The site on this bacterial 4-fold beta flower domain-containing protein poses a mixed chemical problem. It is mostly loops, with greasy leucine, proline and methionine side chains lying among acidic residues and exposed backbone. A nanobody has to cover the nonpolar parts without leaving the polar groups short of partners.

Target sequence: MSQNQQRIIPLYASNGEAEAFLVFPYLFNRGGEWIGWVTPKRDVYSVMGNYVGYLTDDKRITRKRSEDELKPRLQPPSKPGKIATPASIPLAPLMGDLPHSLVDVLLDEPDRLHTVDSGELREDMD

Starting nanobody: QVQLVETGGGLVQPGGSLRLSCAASGFTLSNSWVGWARQVPGKGLEWVSRISSSGSTAYQDSVKGRFTISRDNAKSTVYLQMNSLKPEDTAVYYCAKAVYEGGRSRALWGQGTQVTVSS

Predicted complex (target, then binder):
Amino acid sequence: MSQNQQRIIPLYASNGEAEAFLVFPYLFNRGGEWIGWVTPKRDVYSVMGNYVGYLTDDKRITRKRSEDELKPRLQPPSKPGKIATPASIPLAPLMGDLPHSLVDVLLDEPDRLHTVDSGELREDMD
Amino acid sequence: QVQLVETGGGLVQPGGSLRLSCAASGFTLSNSWVGWARQVPGKGLEWVSRISSSGSTAYQDSVKGRFTISRDNAKSTVYLQMNSLKPEDTAVYYCAKAVYEGGRSRALWGQGTQVTVSS
């Protein structure tokens, strides 16, 4: 019985599109490939261990515009296997506009979260 | 106080069109995210579309290309143009305003308007 062995949480850009999937501590793209990871304190890091931003309660990834790139690099966890992303993804709940002081990473800086091997096909074939 | 009032629902045949209106009062529409959600029988409440204060729009996959959200700030009104309607679009449609505070968002809802797509 493996139906609940993965708890997959969609993460959204401010436009309401699901752009990442969290299976704590790992973040995956739409193709189920590893693109980053999250600490218990909700800090978000790339697969290379570079700070990306903060995971909000409303399931966005934000970064302070004025404190860009100040956190030190951290050692990433071991690379996880791919996941199967959900076949049906609910539209995010309505989200309030971020203040100007915050950047929406998945909307405005999506390249901060990408696979280790950029030579492979992208998960988004549209 | 903040109020959102939906109108424009009704009975329509498959393939038809409706335009829903959400009249807003008690807040500045041009500074607000506003959206549409629907209560589909047997599926609970789901978001349909939203428009941000900057005019950015988003749509549920099942309505992309058929539904268009727009805003008229002079009339304090948000619209949902629904084309190529299908029976699965049958629902009570609600207008909502979002507020962001400290990493959290919450929605303030209107009363809803019924849309029924049936031959």

All structures and binding outcomes here come from computation, not experiment. Numbering runs sequentially along each chain, with no antibody scheme, and the baseline is the best design so far.

## Trial 1: position 58

Mutating A to K at position 58, in CDR2, leaves computed binding about the same. Alanine has no steady contact, whereas lysine forms a salt bridge with target E17 and rests against L91. The cost of desolvating the charges may cancel the gain. Alanine stays.

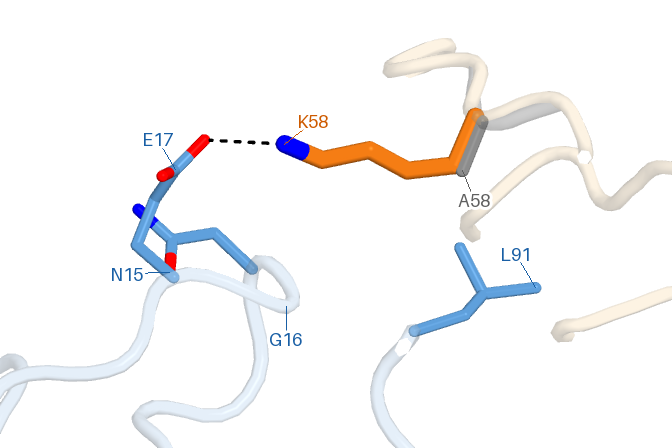
A to K at position 58, old binder overlaid on the new pose, with the old side chain gray, the new one orange, and target E17 and L91 blue. In every panel, a dashed line is a polar contact in that particular model; the discussion ignores those that don't recur across predictions.

## Trial 2: position 50

R to T at position 50, in CDR2, ranks worse. The arginine hydrogen-bonds to the backbone of target A92 and P93 and lies against L94. Threonine is probably too short to do this, though the variant has no reliable pose to inspect.

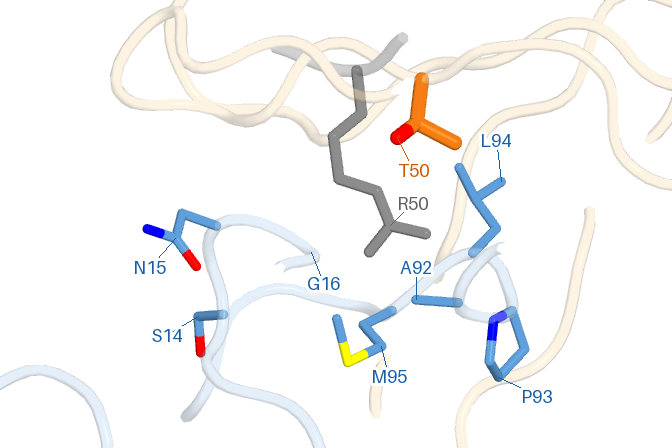
R to T at position 50, with target A92, P93 and L94.

## Trial 3: positions 50, 97 and 98

With R to Y at position 50, K to L at 97 and A to I at 98, predicted affinity is lower. In the baseline's CDR3, K97 has no steady contact, while A98 sits against target L94 and M95. The variant cannot be placed confidently, so losing arginine and crowding position 98 both remain suspects.

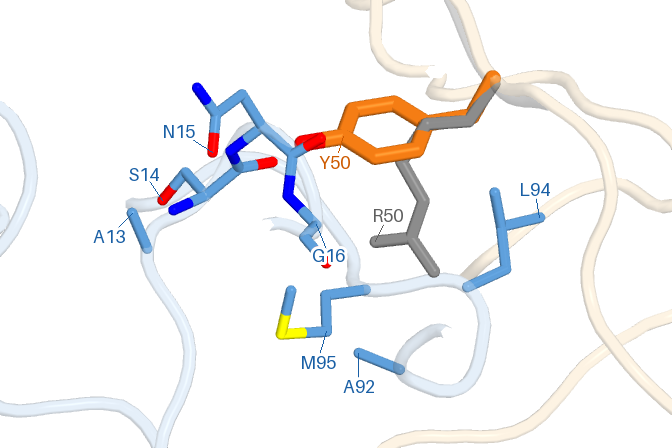
R to Y at position 50, overlaid on the earlier pose, with target A92, L94 and M95.

## Trial 4: position 57

T to S at position 57, in CDR2, is predicted to be harmless but brings no gain. Neither residue holds a contact with the target, so the missing methyl group presumably matters little. The starting design remains the baseline.

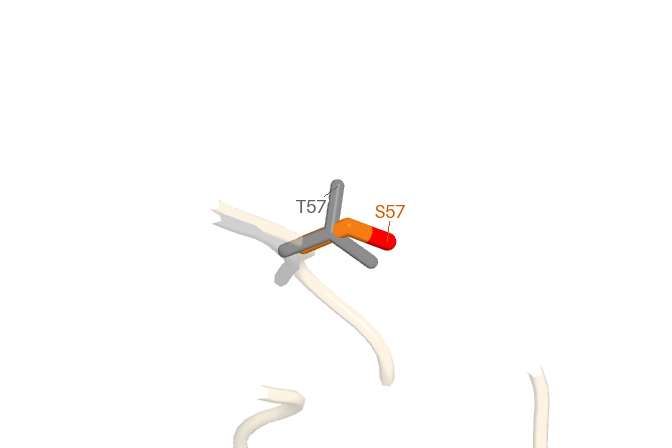
T to S at position 57, old binder overlaid on the new pose, with no target residue near enough to draw.

## Trial 5: position 107

A to P at position 107, in CDR3, ranks better and is carried forward. Neither residue steadily touches the target, but binder W33 gains a hydrogen bond to the backbone of target S14. Proline restricts backbone motion and may help shape the loop, although its own contacts offer no explanation.

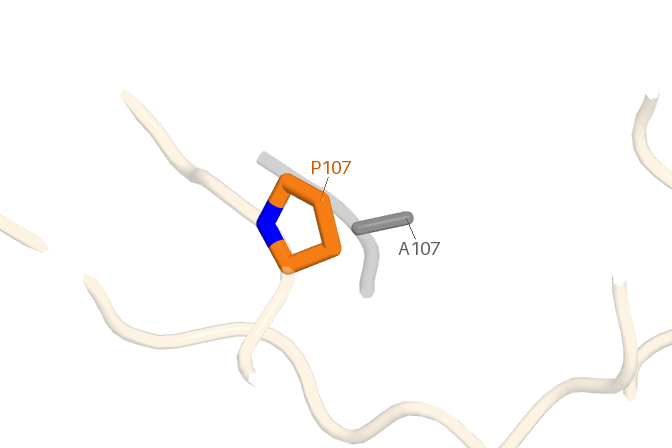
A to P at position 107, with no target residue near enough to draw.

## Trial 6: position 50

On the new baseline, R to T at position 50 sends computed binding far down. Here arginine contacts target L91 and hydrogen-bonds to the A92 backbone. Threonine again yields no dependable pose, consistent with a need for arginine's reach and hydrogen-bond donors.

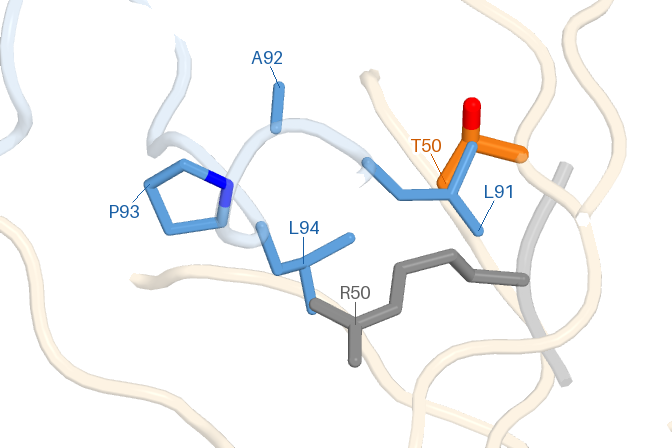
R to T at position 50, with target L91 through L94.

## Trial 7: positions 53, 96 and 98

Combining S to N at position 53, A to P at 96 and A to G at 98 makes the modelled interaction stronger, and all three enter the baseline. In CDR2, position 53 trades a glancing contact with target S14 for one with N15. In CDR3, proline presses on target L94, which alanine only grazes, while G98 merely brushes L94, M95 and G96. Binder W33 switches its hydrogen bond from the backbone of target S14 to that of P93. No single mutation can take the credit.

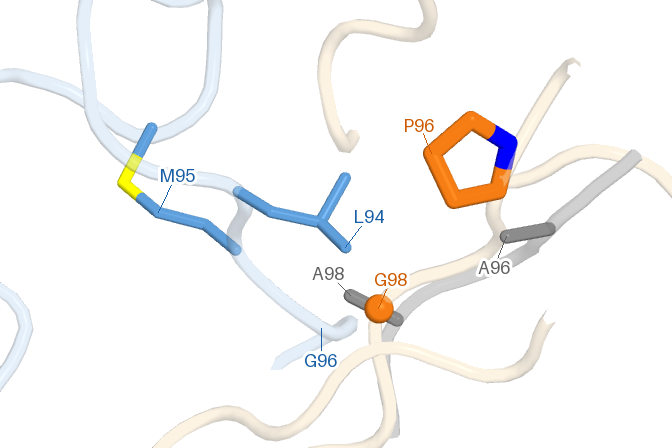
A to G at position 98 and A to P at 96, with target L94, M95 and G96.

## Trial 8: positions 50, 56 and 105

R to L at position 50, S to R at 56 and S to F at 105 together rank far worse. Each replaces a hydrogen-bonding residue: binder R50 bonds to the target's G16 backbone, S56 to its E17, and S105 to its D58 and G96 backbone. Leucine and phenylalanine side chains cannot make such bonds, a plausible cause, but no trustworthy pose emerges.

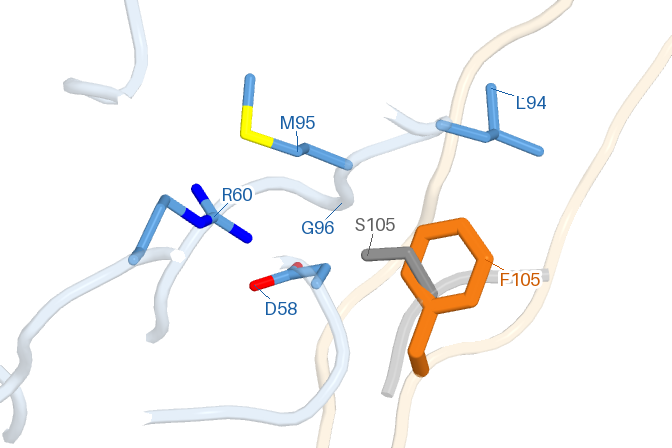
S to F at position 105, with target D58, R60, M95 and G96.

## Trial 9: position 98

G to F at position 98 is predicted to be very harmful. Glycine lies just within reach of target L94, M95 and G96, and there is probably no room for an aromatic ring. The variant's placement is uncertain, so the clash is an inference.

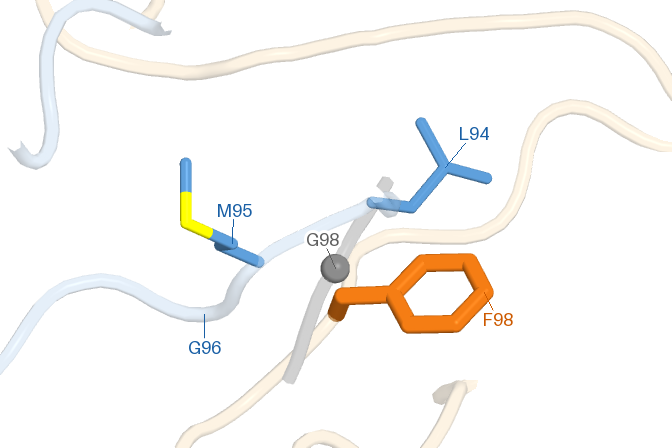
G to F at position 98, with target L94, M95 and G96.

## Trial 10: position 100

After Y to P at position 100, in CDR3, predicted affinity is far lower. Tyrosine spreads across target G96, L98, P99 and L102, while the proline variant finds no convincing pose. Proline likely gives up that broad cover and may also bend the loop.

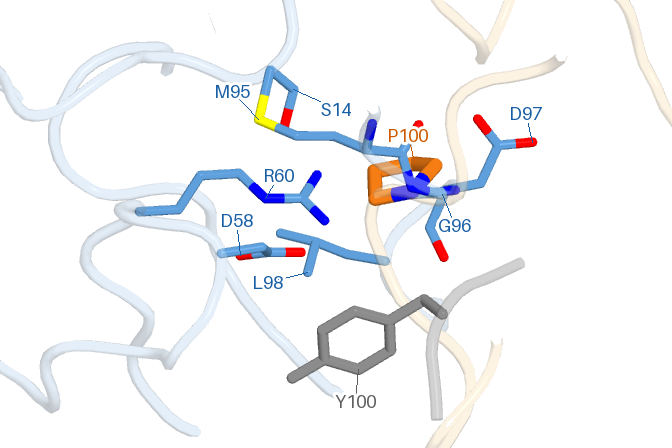
Y to P at position 100, overlaid on the earlier pose, with target D58, G96 and L98.

## Trial 11: positions 32, 96 and 98

S to T at position 32, P to A at 96 and G to L at 98 make the modelled interaction much weaker. In the baseline, CDR1's S32 hydrogen-bonds to target D97, and binder P96 and G98 lie by target L94. The new contacts cannot be read reliably. Bulk at 98 would fit trial 9, but the mutations are not separated here.

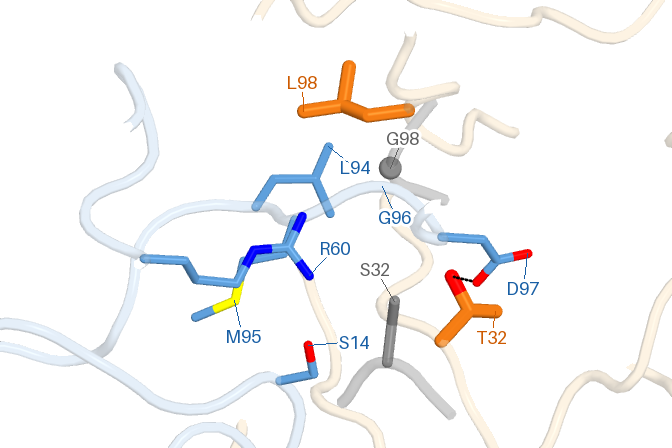
G to L at position 98 and S to T at 32, with target L94 through D97.

## Trial 12: position 96

Alone, P to A at position 96 ranks far better and sets the new baseline. Alanine touches target L94 less than proline does, yet binder R50 gains a hydrogen bond to the target's L91 backbone and contact with P93. Binder W33 moves its hydrogen bond back from target P93 to S14.

Proline may distort the base of CDR3, so that removing it lets other residues settle. This also suggests that trial 7 improves despite the proline, and that trial 11 suffers from its other mutations.

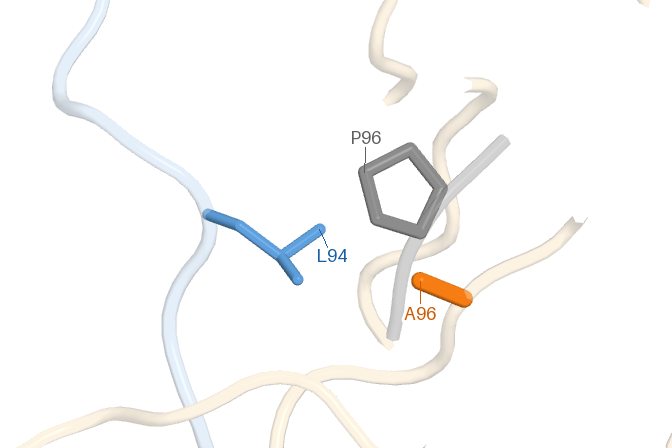
P to A at position 96, with target L94.

## Trial 13: positions 34, 50 and 52

With V to Y at position 34, R to W at 50 and S to N at 52, computed binding goes down sharply. Position 34 loses its faint contact with target L94, and N52 only skims target S14 and N15. Tryptophan leans on target G16 and L94 but lacks arginine's hydrogen bonds to the L91 and A92 backbone. Binder W33 also loses its hold on target S14, N15 and G16. Packing at 50 apparently cannot replace those bonds, though any of the mutations may contribute.

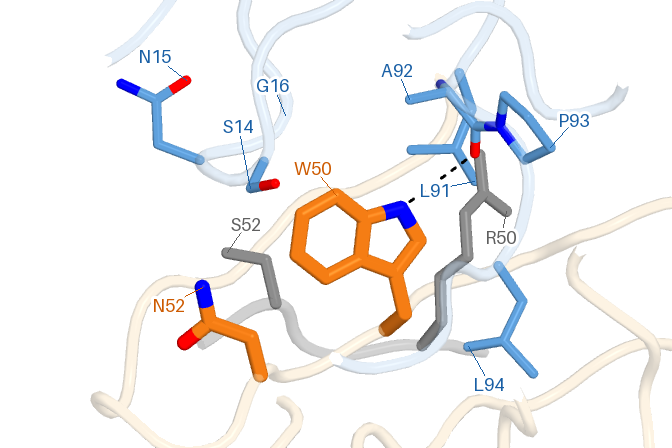
R to W at position 50 and S to N at 52, with target S14 through G16 and L91 through L94.

## Trial 14: positions 97, 99 and 100

K to G at position 97, V to I at 99 and Y to I at 100 rank far worse, leaving no credible pose. Binder K97 and V99 only graze target L94 and G96, respectively, whereas Y100 covers target D58, G96, L98, P99 and L102. Losing the ring is the likeliest cause, in line with trial 10.

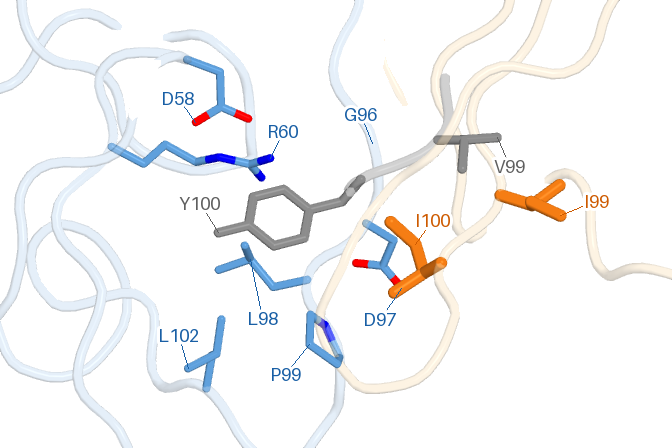
Y to I at position 100 and V to I at 99, overlaid on the earlier pose, with target D58, L98, P99 and L102.

## Trial 15: position 53

N to G at position 53 makes predicted affinity much lower, so asparagine stays. Its light contacts with target S14 and N15 vanish, which seems too little to explain the drop. Binder W33 also loses contact with target L91, A92 and P93, although R50 picks up L91. Glycine may loosen CDR2 and shift how the binder sits.

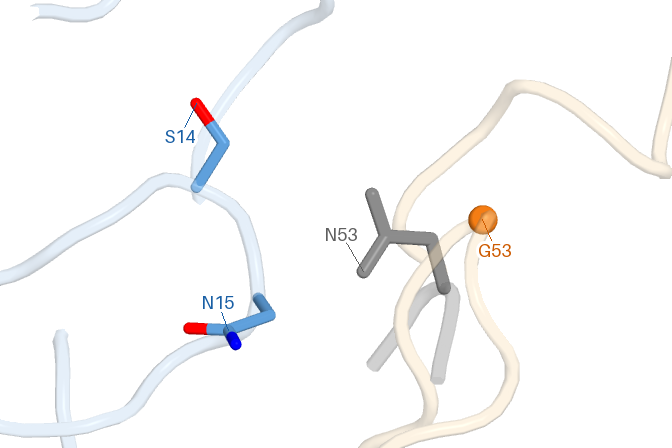
N to G at position 53, with target S14 and N15.

## What the predictions favor

The best design comes from trial 12 and ranks far better than the start, with a confidently predicted interface. It carries S to N at position 53, A to G at 98 and A to P at 107.

Final sequence: QVQLVETGGGLVQPGGSLRLSCAASGFTLSNSWVGWARQVPGKGLEWVSRISNSGSTAYQDSVKGRFTISRDNAKSTVYLQMNSLKPEDTAVYYCAKGVYEGGRSRPLWGQGTQVTVSS

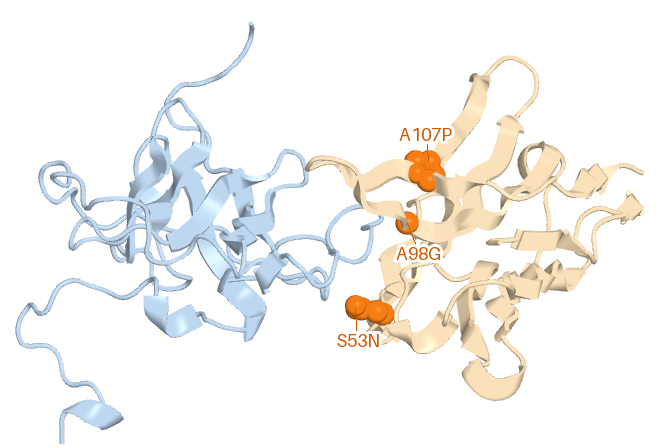
The final complex, target pale blue and binder pale orange, with side chains that differ from the start as orange spheres.

The predictions favor aromatic cover for the target's loops: binder W33 across S14 to G16 and L91 to M95, framework W47 on L94, and Y100 over L98, P99 and L102. Neither tryptophan is mutated, so their case rests on contacts alone.

Polar groups supply the rest. Binder position 50 favors arginine, which reaches the target backbone, and every variant replacing it ranks worse. Binder G103, R104 and S105 meet target D57 and D58 through hydrogen bonds and a salt bridge.

Around these, the models prefer asparagine over glycine at 53, alanine at 96, a tiny residue at 98 and proline at 107. They disfavor bulk at 98, proline at 96 or 100, and trading hydrogen-bond donors for purely greasy side chains.